# Tuning a helical minibinder against a Lichtheimia ramosa F-box protein

The starting design is a 63-residue minibinder that lays two helices, joined by an acidic loop, against a helical surface of an F-box domain-containing protein from Lichtheimia ramosa.

Target sequence: MTWVALEELLETLESASAKGHHDQVLVDSTAACIQLTQLYVRFLDLRAKTLAIRGQFDRALDDTATMQQLAPTSALSYLREGYIHDMRGLRREAIRVYDQGLNQVSTEDPAYQLVVKAKSSSEEALNYRLDFMSRLPPDILSNIVPRFVGDAAISSAKVYPYLDVSRTWHRVIPTMTSLHFYFGSTTDFGSRT

Starting binder: NPERLLKILRFLIKAFRELLDAIDDDDDDEDSEEKRTRAIEAHESHLDKMRKQFQKFMRELRR

Every structure and outcome here comes from computation, and no affinity has been measured.

The binder's first helix sets Leu6, Leu9, Ile13 and Phe16 against largely nonpolar target side chains, while its Arg10 and Arg17 pair with target Glu14 and Glu7. The second helix covers target Cys33, Tyr40 and Arg47. Each mutant is built from, and compared with, the best design so far, called the reference. All mutations are in the binder.

## 1. E44S

E44S yields a binder predicted to grip the target more firmly than the starting design. Glu44, in the second helix, forms a salt bridge with target Arg59. Serine gives that up and hydrogen-bonds to target Arg47, with backbone participation. A short polar side chain seems to suit this close approach better than a long charged one. This mutant becomes the reference.

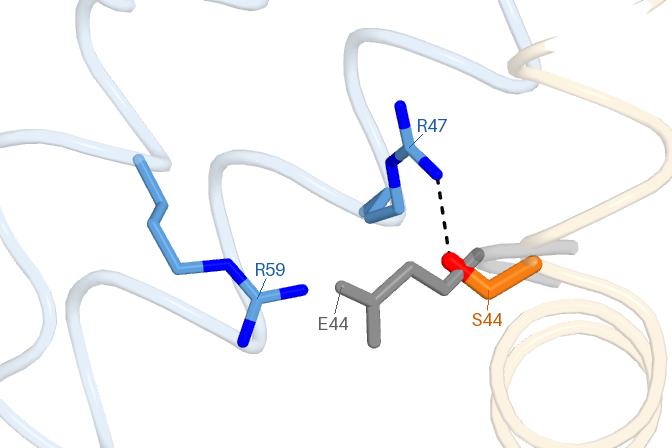
E44S near target Arg47 and Arg59, with the old side chain gray, the new one orange and target residues blue. Each close-up shows one of several predicted models, with close polar atoms joined by dashes; the text goes by what most predictions agree on, which may be fewer bonds.

## 2. F16N+Q55F

With F16N+Q55F, predicted binding improves greatly. In the first helix, Phe16 lies against target Leu36, Leu39, Tyr40 and Phe43; the smaller Asn16 keeps the two leucines and adds target Trp3. In the second helix, Gln55 trades its hydrogen bond to target Gln69 for phenylalanine packing on target Thr66, Gln69 and Leu70.

Nearby contacts rearrange too: binder Ile13 gains target Leu36, while binder Leu12 loses it. Easier seating of the first helix, new nonpolar burial on the second, or both could be responsible. Both mutations are carried forward.

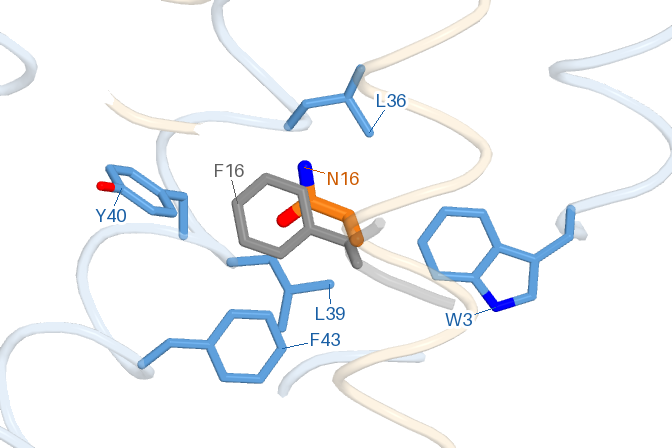
F16N beside target Trp3, Leu36, Leu39, Tyr40 and Phe43.

## 3. L20D+D25L

For this binder, L20D+D25L helps predicted binding. Leu20, late in the first helix, touches target Trp3, Leu39, Phe43 and Ile173. Aspartate keeps only Trp3 but hydrogen-bonds to it, as a carboxylate can with an indole NH.

In the loop, Asp25 has no lasting contact, whereas Leu25 rests on target Arg42 and Phe43. Its neighbor Asp26 gains a salt bridge to that arginine. The pair appears to anchor the loop, and both mutations join the reference.

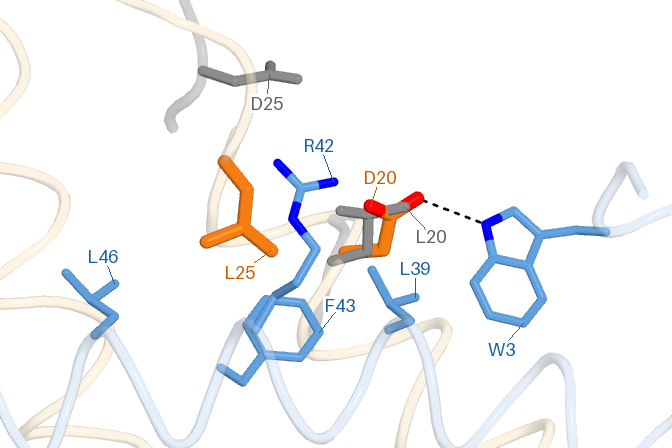
L20D and D25L with target Trp3, Leu39, Arg42, Phe43 and Leu46.

## 4. R17E+F54K

R17E+F54K yields a binder predicted to grip far less firmly than the reference, with no reliable placement on the target. Binder Arg17 normally lies on target Trp3 and pairs with target Glu7, which glutamate would be expected to repel. Binder Phe54 covers target Cys33, Leu36, Thr37 and Tyr40, a poor setting for lysine's charge. Either change could do the damage, and neither is kept.

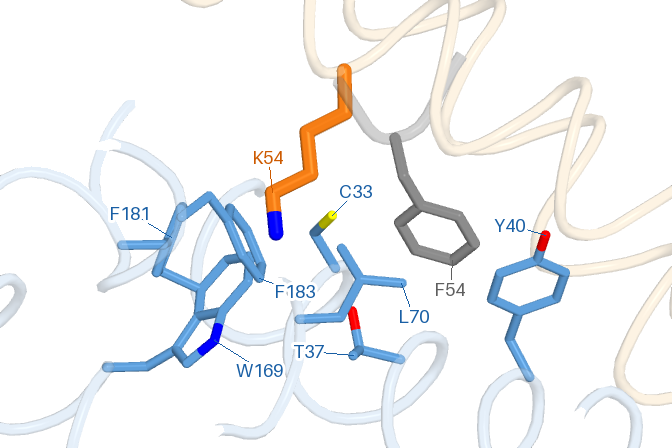
F54K overlaid on the reference pose, near target Cys33, Thr37, Tyr40 and Leu70.

## 5. M58Y

With M58Y, predicted binding holds steady. Met58, toward the end of the second helix, only grazes target Leu70. Tyrosine packs against target Cys33 and Leu70 and hydrogen-bonds to target Thr37. The contacts do not explain why this brings no gain, and Met58 stays.

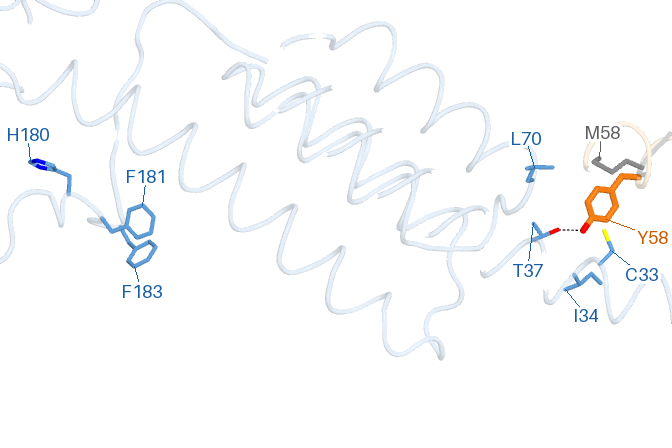
M58Y among target Cys33, Ile34, Thr37 and Leu70.

## 6. L47V+L61F

L47V+L61F severely hinders predicted binding. Leu47, midway along the second helix, packs against target Tyr40 and Arg47 and makes a backbone hydrogen bond with the tyrosine. Valine retains only the tyrosine packing. Binder residue 61 touches target Leu26 as either leucine or phenylalanine, and the binder as a whole shifts.

Valine's shorter reach and lower helix propensity may matter, as may the added bulk at 61. The reference keeps both leucines.

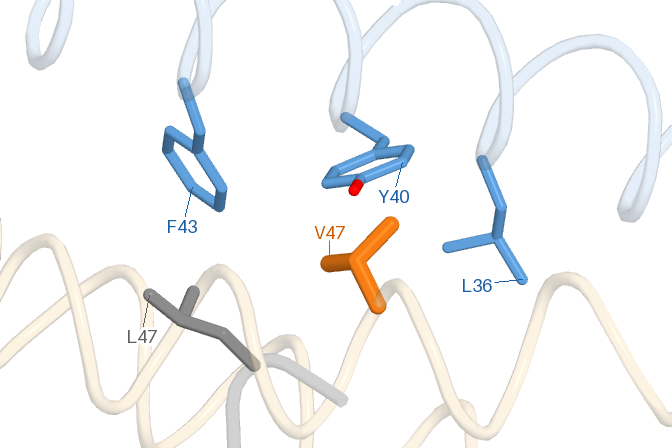
L47V beside target Leu36, Tyr40 and Phe43.

## 7. L25K+R62A

L25K+R62A yields a binder with a much weaker predicted grip. Lys25 loses leucine's hold on target Arg42 and Phe43, and the salt bridge from binder Asp26 disappears. Binder residue 62 has no persistent contact before or after. Suspicion therefore falls on the loop, where lysine brings positive charge toward an arginine, although the mutations are not separated. Both are discarded.

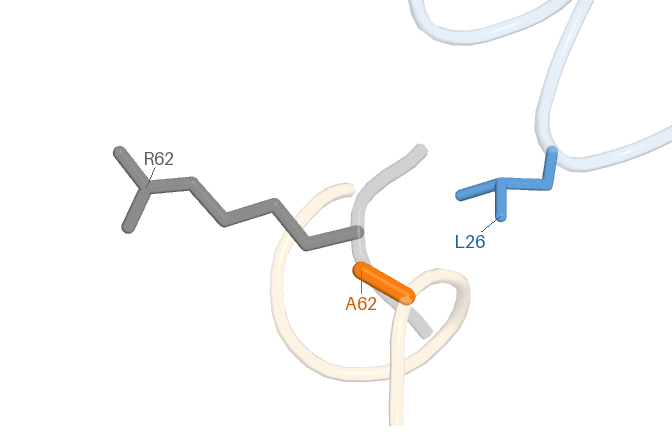
R62A shown with target Leu26.

## 8. L6V+E33R

With L6V+E33R, predicted binding is essentially unchanged. Leu6, early in the first helix, reaches target Leu10, Leu13, Glu14 and Val25; valine reaches only Leu13. Reversing the charge at binder Glu33 removes its salt bridge with target Lys49. Binder Leu5 picks up target Leu26, perhaps compensating in part. These outlying contacts appear forgiving, but the reference stands.

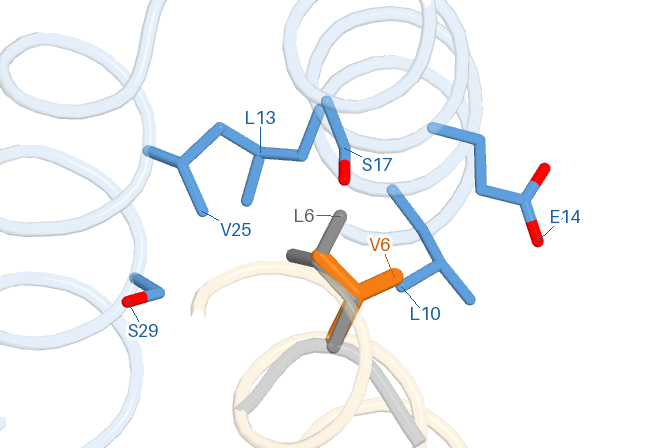
L6V near target Leu10, Leu13, Glu14 and Val25.

## 9. E41H

On its own, E41H sharply hinders predicted binding, leaving no dependable model of the complex. Glu41, in the second helix, lies against target Thr50 and forms a salt bridge with target Arg54. Histidine is shorter and usually neutral, so it probably cannot replace that pairing. Glu41 is retained.

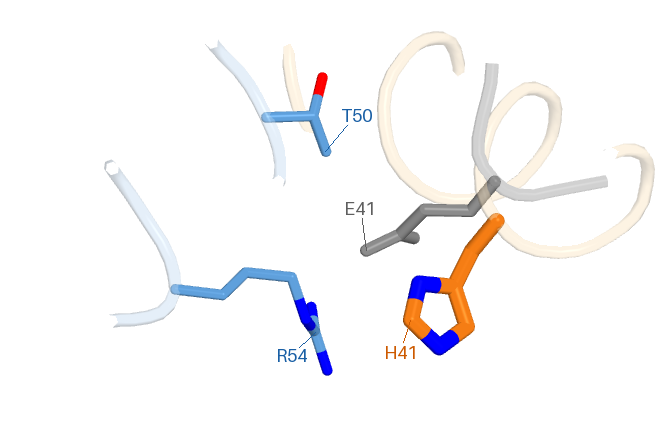
E41H beside target Thr50 and Arg54.

## 10. I13V+F57Y

I13V+F57Y yields a binder predicted to grip about as firmly as the reference. Trimming binder Ile13 to valine preserves contact with target Trp3 and Leu10 but loses target Leu6 and Leu36. Binder Tyr57 still packs on target Thr30 and Cys33, as phenylalanine does, and adds hydrogen bonds to target Ser29 and Thr30. The effects may cancel, or both may be small. Neither mutation is adopted.

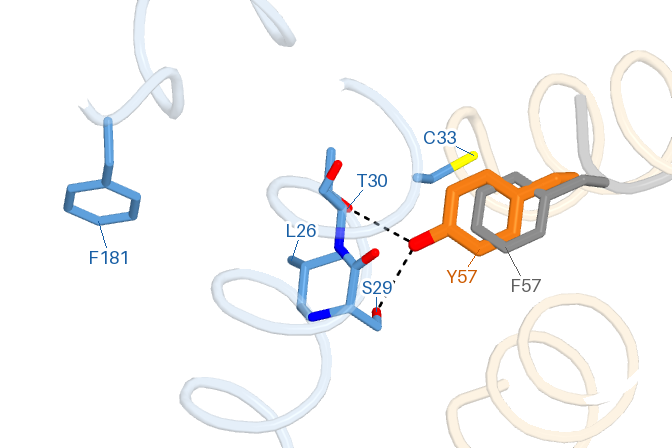
F57Y near target Ser29, Thr30 and Cys33.

## 11. R10L+R36H

With R10L+R36H, modelled binding stays level. Leucine at binder position 10 keeps arginine's contact with target Leu10 but gives up the salt bridge to target Glu14. In the second helix, His36 settles against target Leu46, which Arg36 only brushes. The lost ion pair seems dispensable, at least in this combination. The reference is unchanged.

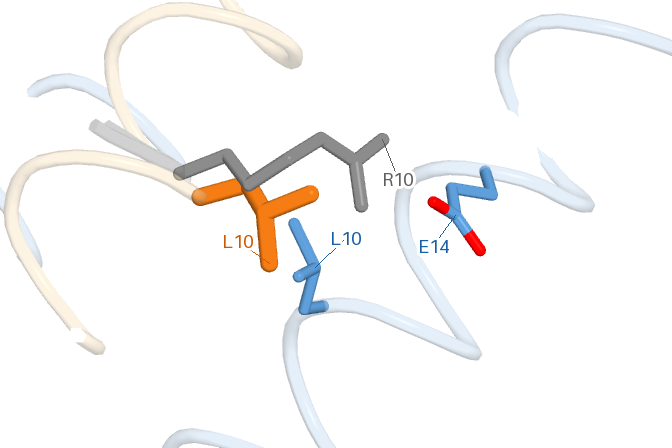
R10L beside target Leu10 and Glu14.

## 12. L25D+I40L

L25D+I40L strongly hinders predicted binding. Restoring aspartate at binder position 25 again removes the loop's packing and its Asp26 salt bridge. Binder Ile40 sits against target Phe43, Leu46 and Arg47, but leucine contacts target Thr50 instead. Binder Glu33 also loses target Lys49.

Lysine and aspartate both fail to hold the loop against the target, suggesting that position 25 needs nonpolar surface. The altered branching at 40 may add to the cost. Neither mutation is kept.

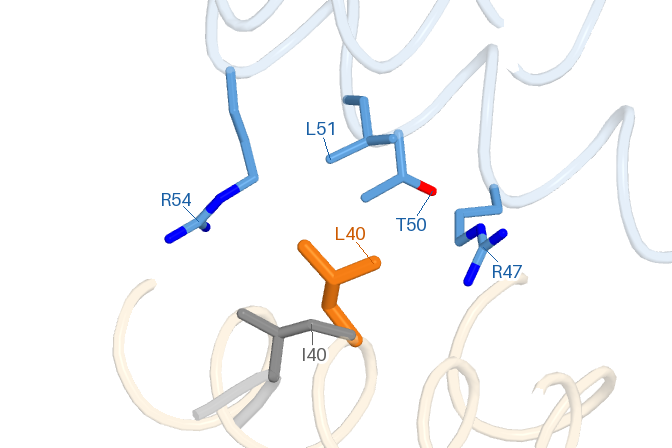
I40L near target Arg47, Thr50, Leu51 and Arg54.

## 13. M58L

M58L yields a binder with much the same predicted grip. Like methionine, leucine only skims target Leu70. Together with the tyrosine result, this suggests that binder position 58 accepts varied large side chains without contributing much. Met58 remains.

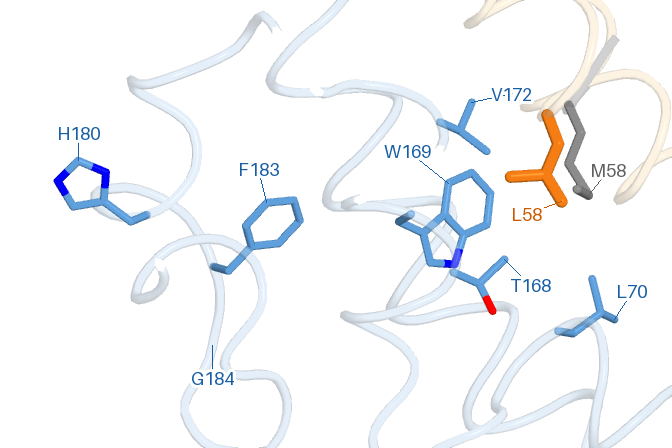
M58L with target Leu70, Trp169, His180 and Phe183.

## 14. S44Y+F54E

With S44Y+F54E, predicted binding weakens drastically, and no trustworthy pose emerges. Tyrosine may crowd the spot where binder Ser44 hydrogen-bonds to target Arg47. Glutamate puts a charge where binder Phe54 covers target Leu36 and Tyr40. Either charge at position 54 accompanies a large predicted loss, though each time alongside another mutation. The mutant is dropped.

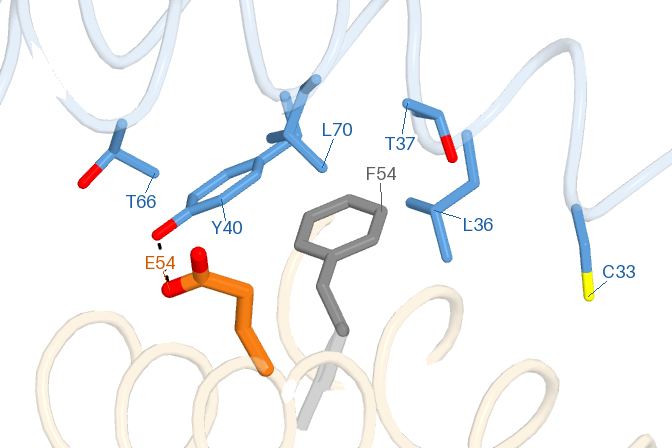
F54E among target Cys33, Leu36, Thr37 and Tyr40.

## 15. R63Q

R63Q is predicted to be binding-neutral. Neither side chain at the binder's C-terminus maintains contact with the target, so the change in charge probably has little to act on. Arg63 stays.

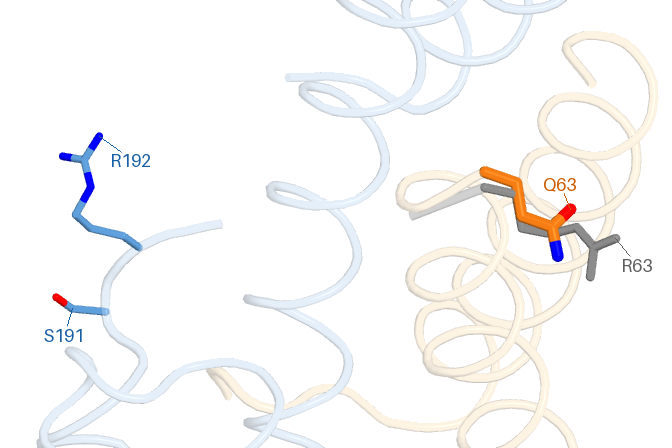
R63Q shown with target Ser191 and Arg192.

## What this target favors

The best design is mutant 3, carrying F16N+L20D+D25L+E44S+Q55F. It has a confidently modelled interface and is predicted to bind far better than the starting design.

Final binder: NPERLLKILRFLIKANRELDDAIDLDDDDEDSEEKRTRAIEAHSSHLDKMRKQFFKFMRELRR

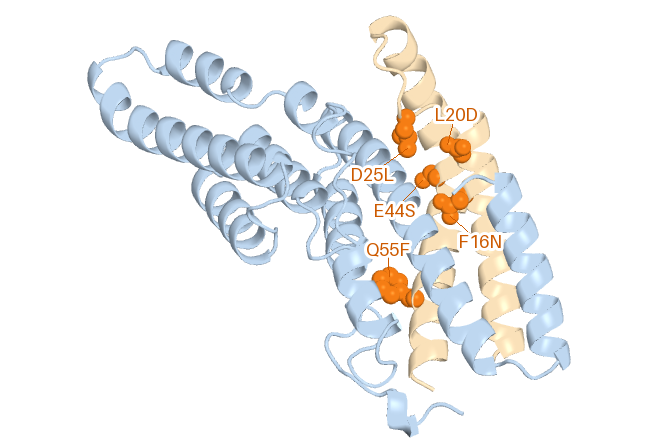
The final complex, with the target pale blue, the binder pale orange and side chains that differ from the start as orange spheres.

The predictions favor nonpolar side chains along the binder's loop and second helix: Leu25 and Ile40 against target Phe43, Leu47 and Phe54 against target Tyr40, and Phe55 against target Leu70. Most of this evidence comes from paired mutations, so individual contributions remain uncertain.

The clearest polar preferences are an acidic Glu41 facing target Arg54 and a small, hydrogen-bonding Ser44 beside target Arg47. On the first helix, the favored design surrounds target Trp3 with Asn16, Arg17 and Asp20, with Arg17 also pairing with target Glu7.

Binder positions 6, 10, 13, 33, 36, 57, 58 and 63 tolerate the substitutions tried, without predicted gain. The predictions argue against histidine at 41 and charge at 25 or 54. They also suggest caution with charge reversal at 17, bulk at 44 or 61, and reshaping the aliphatic side chains at 40 and 47.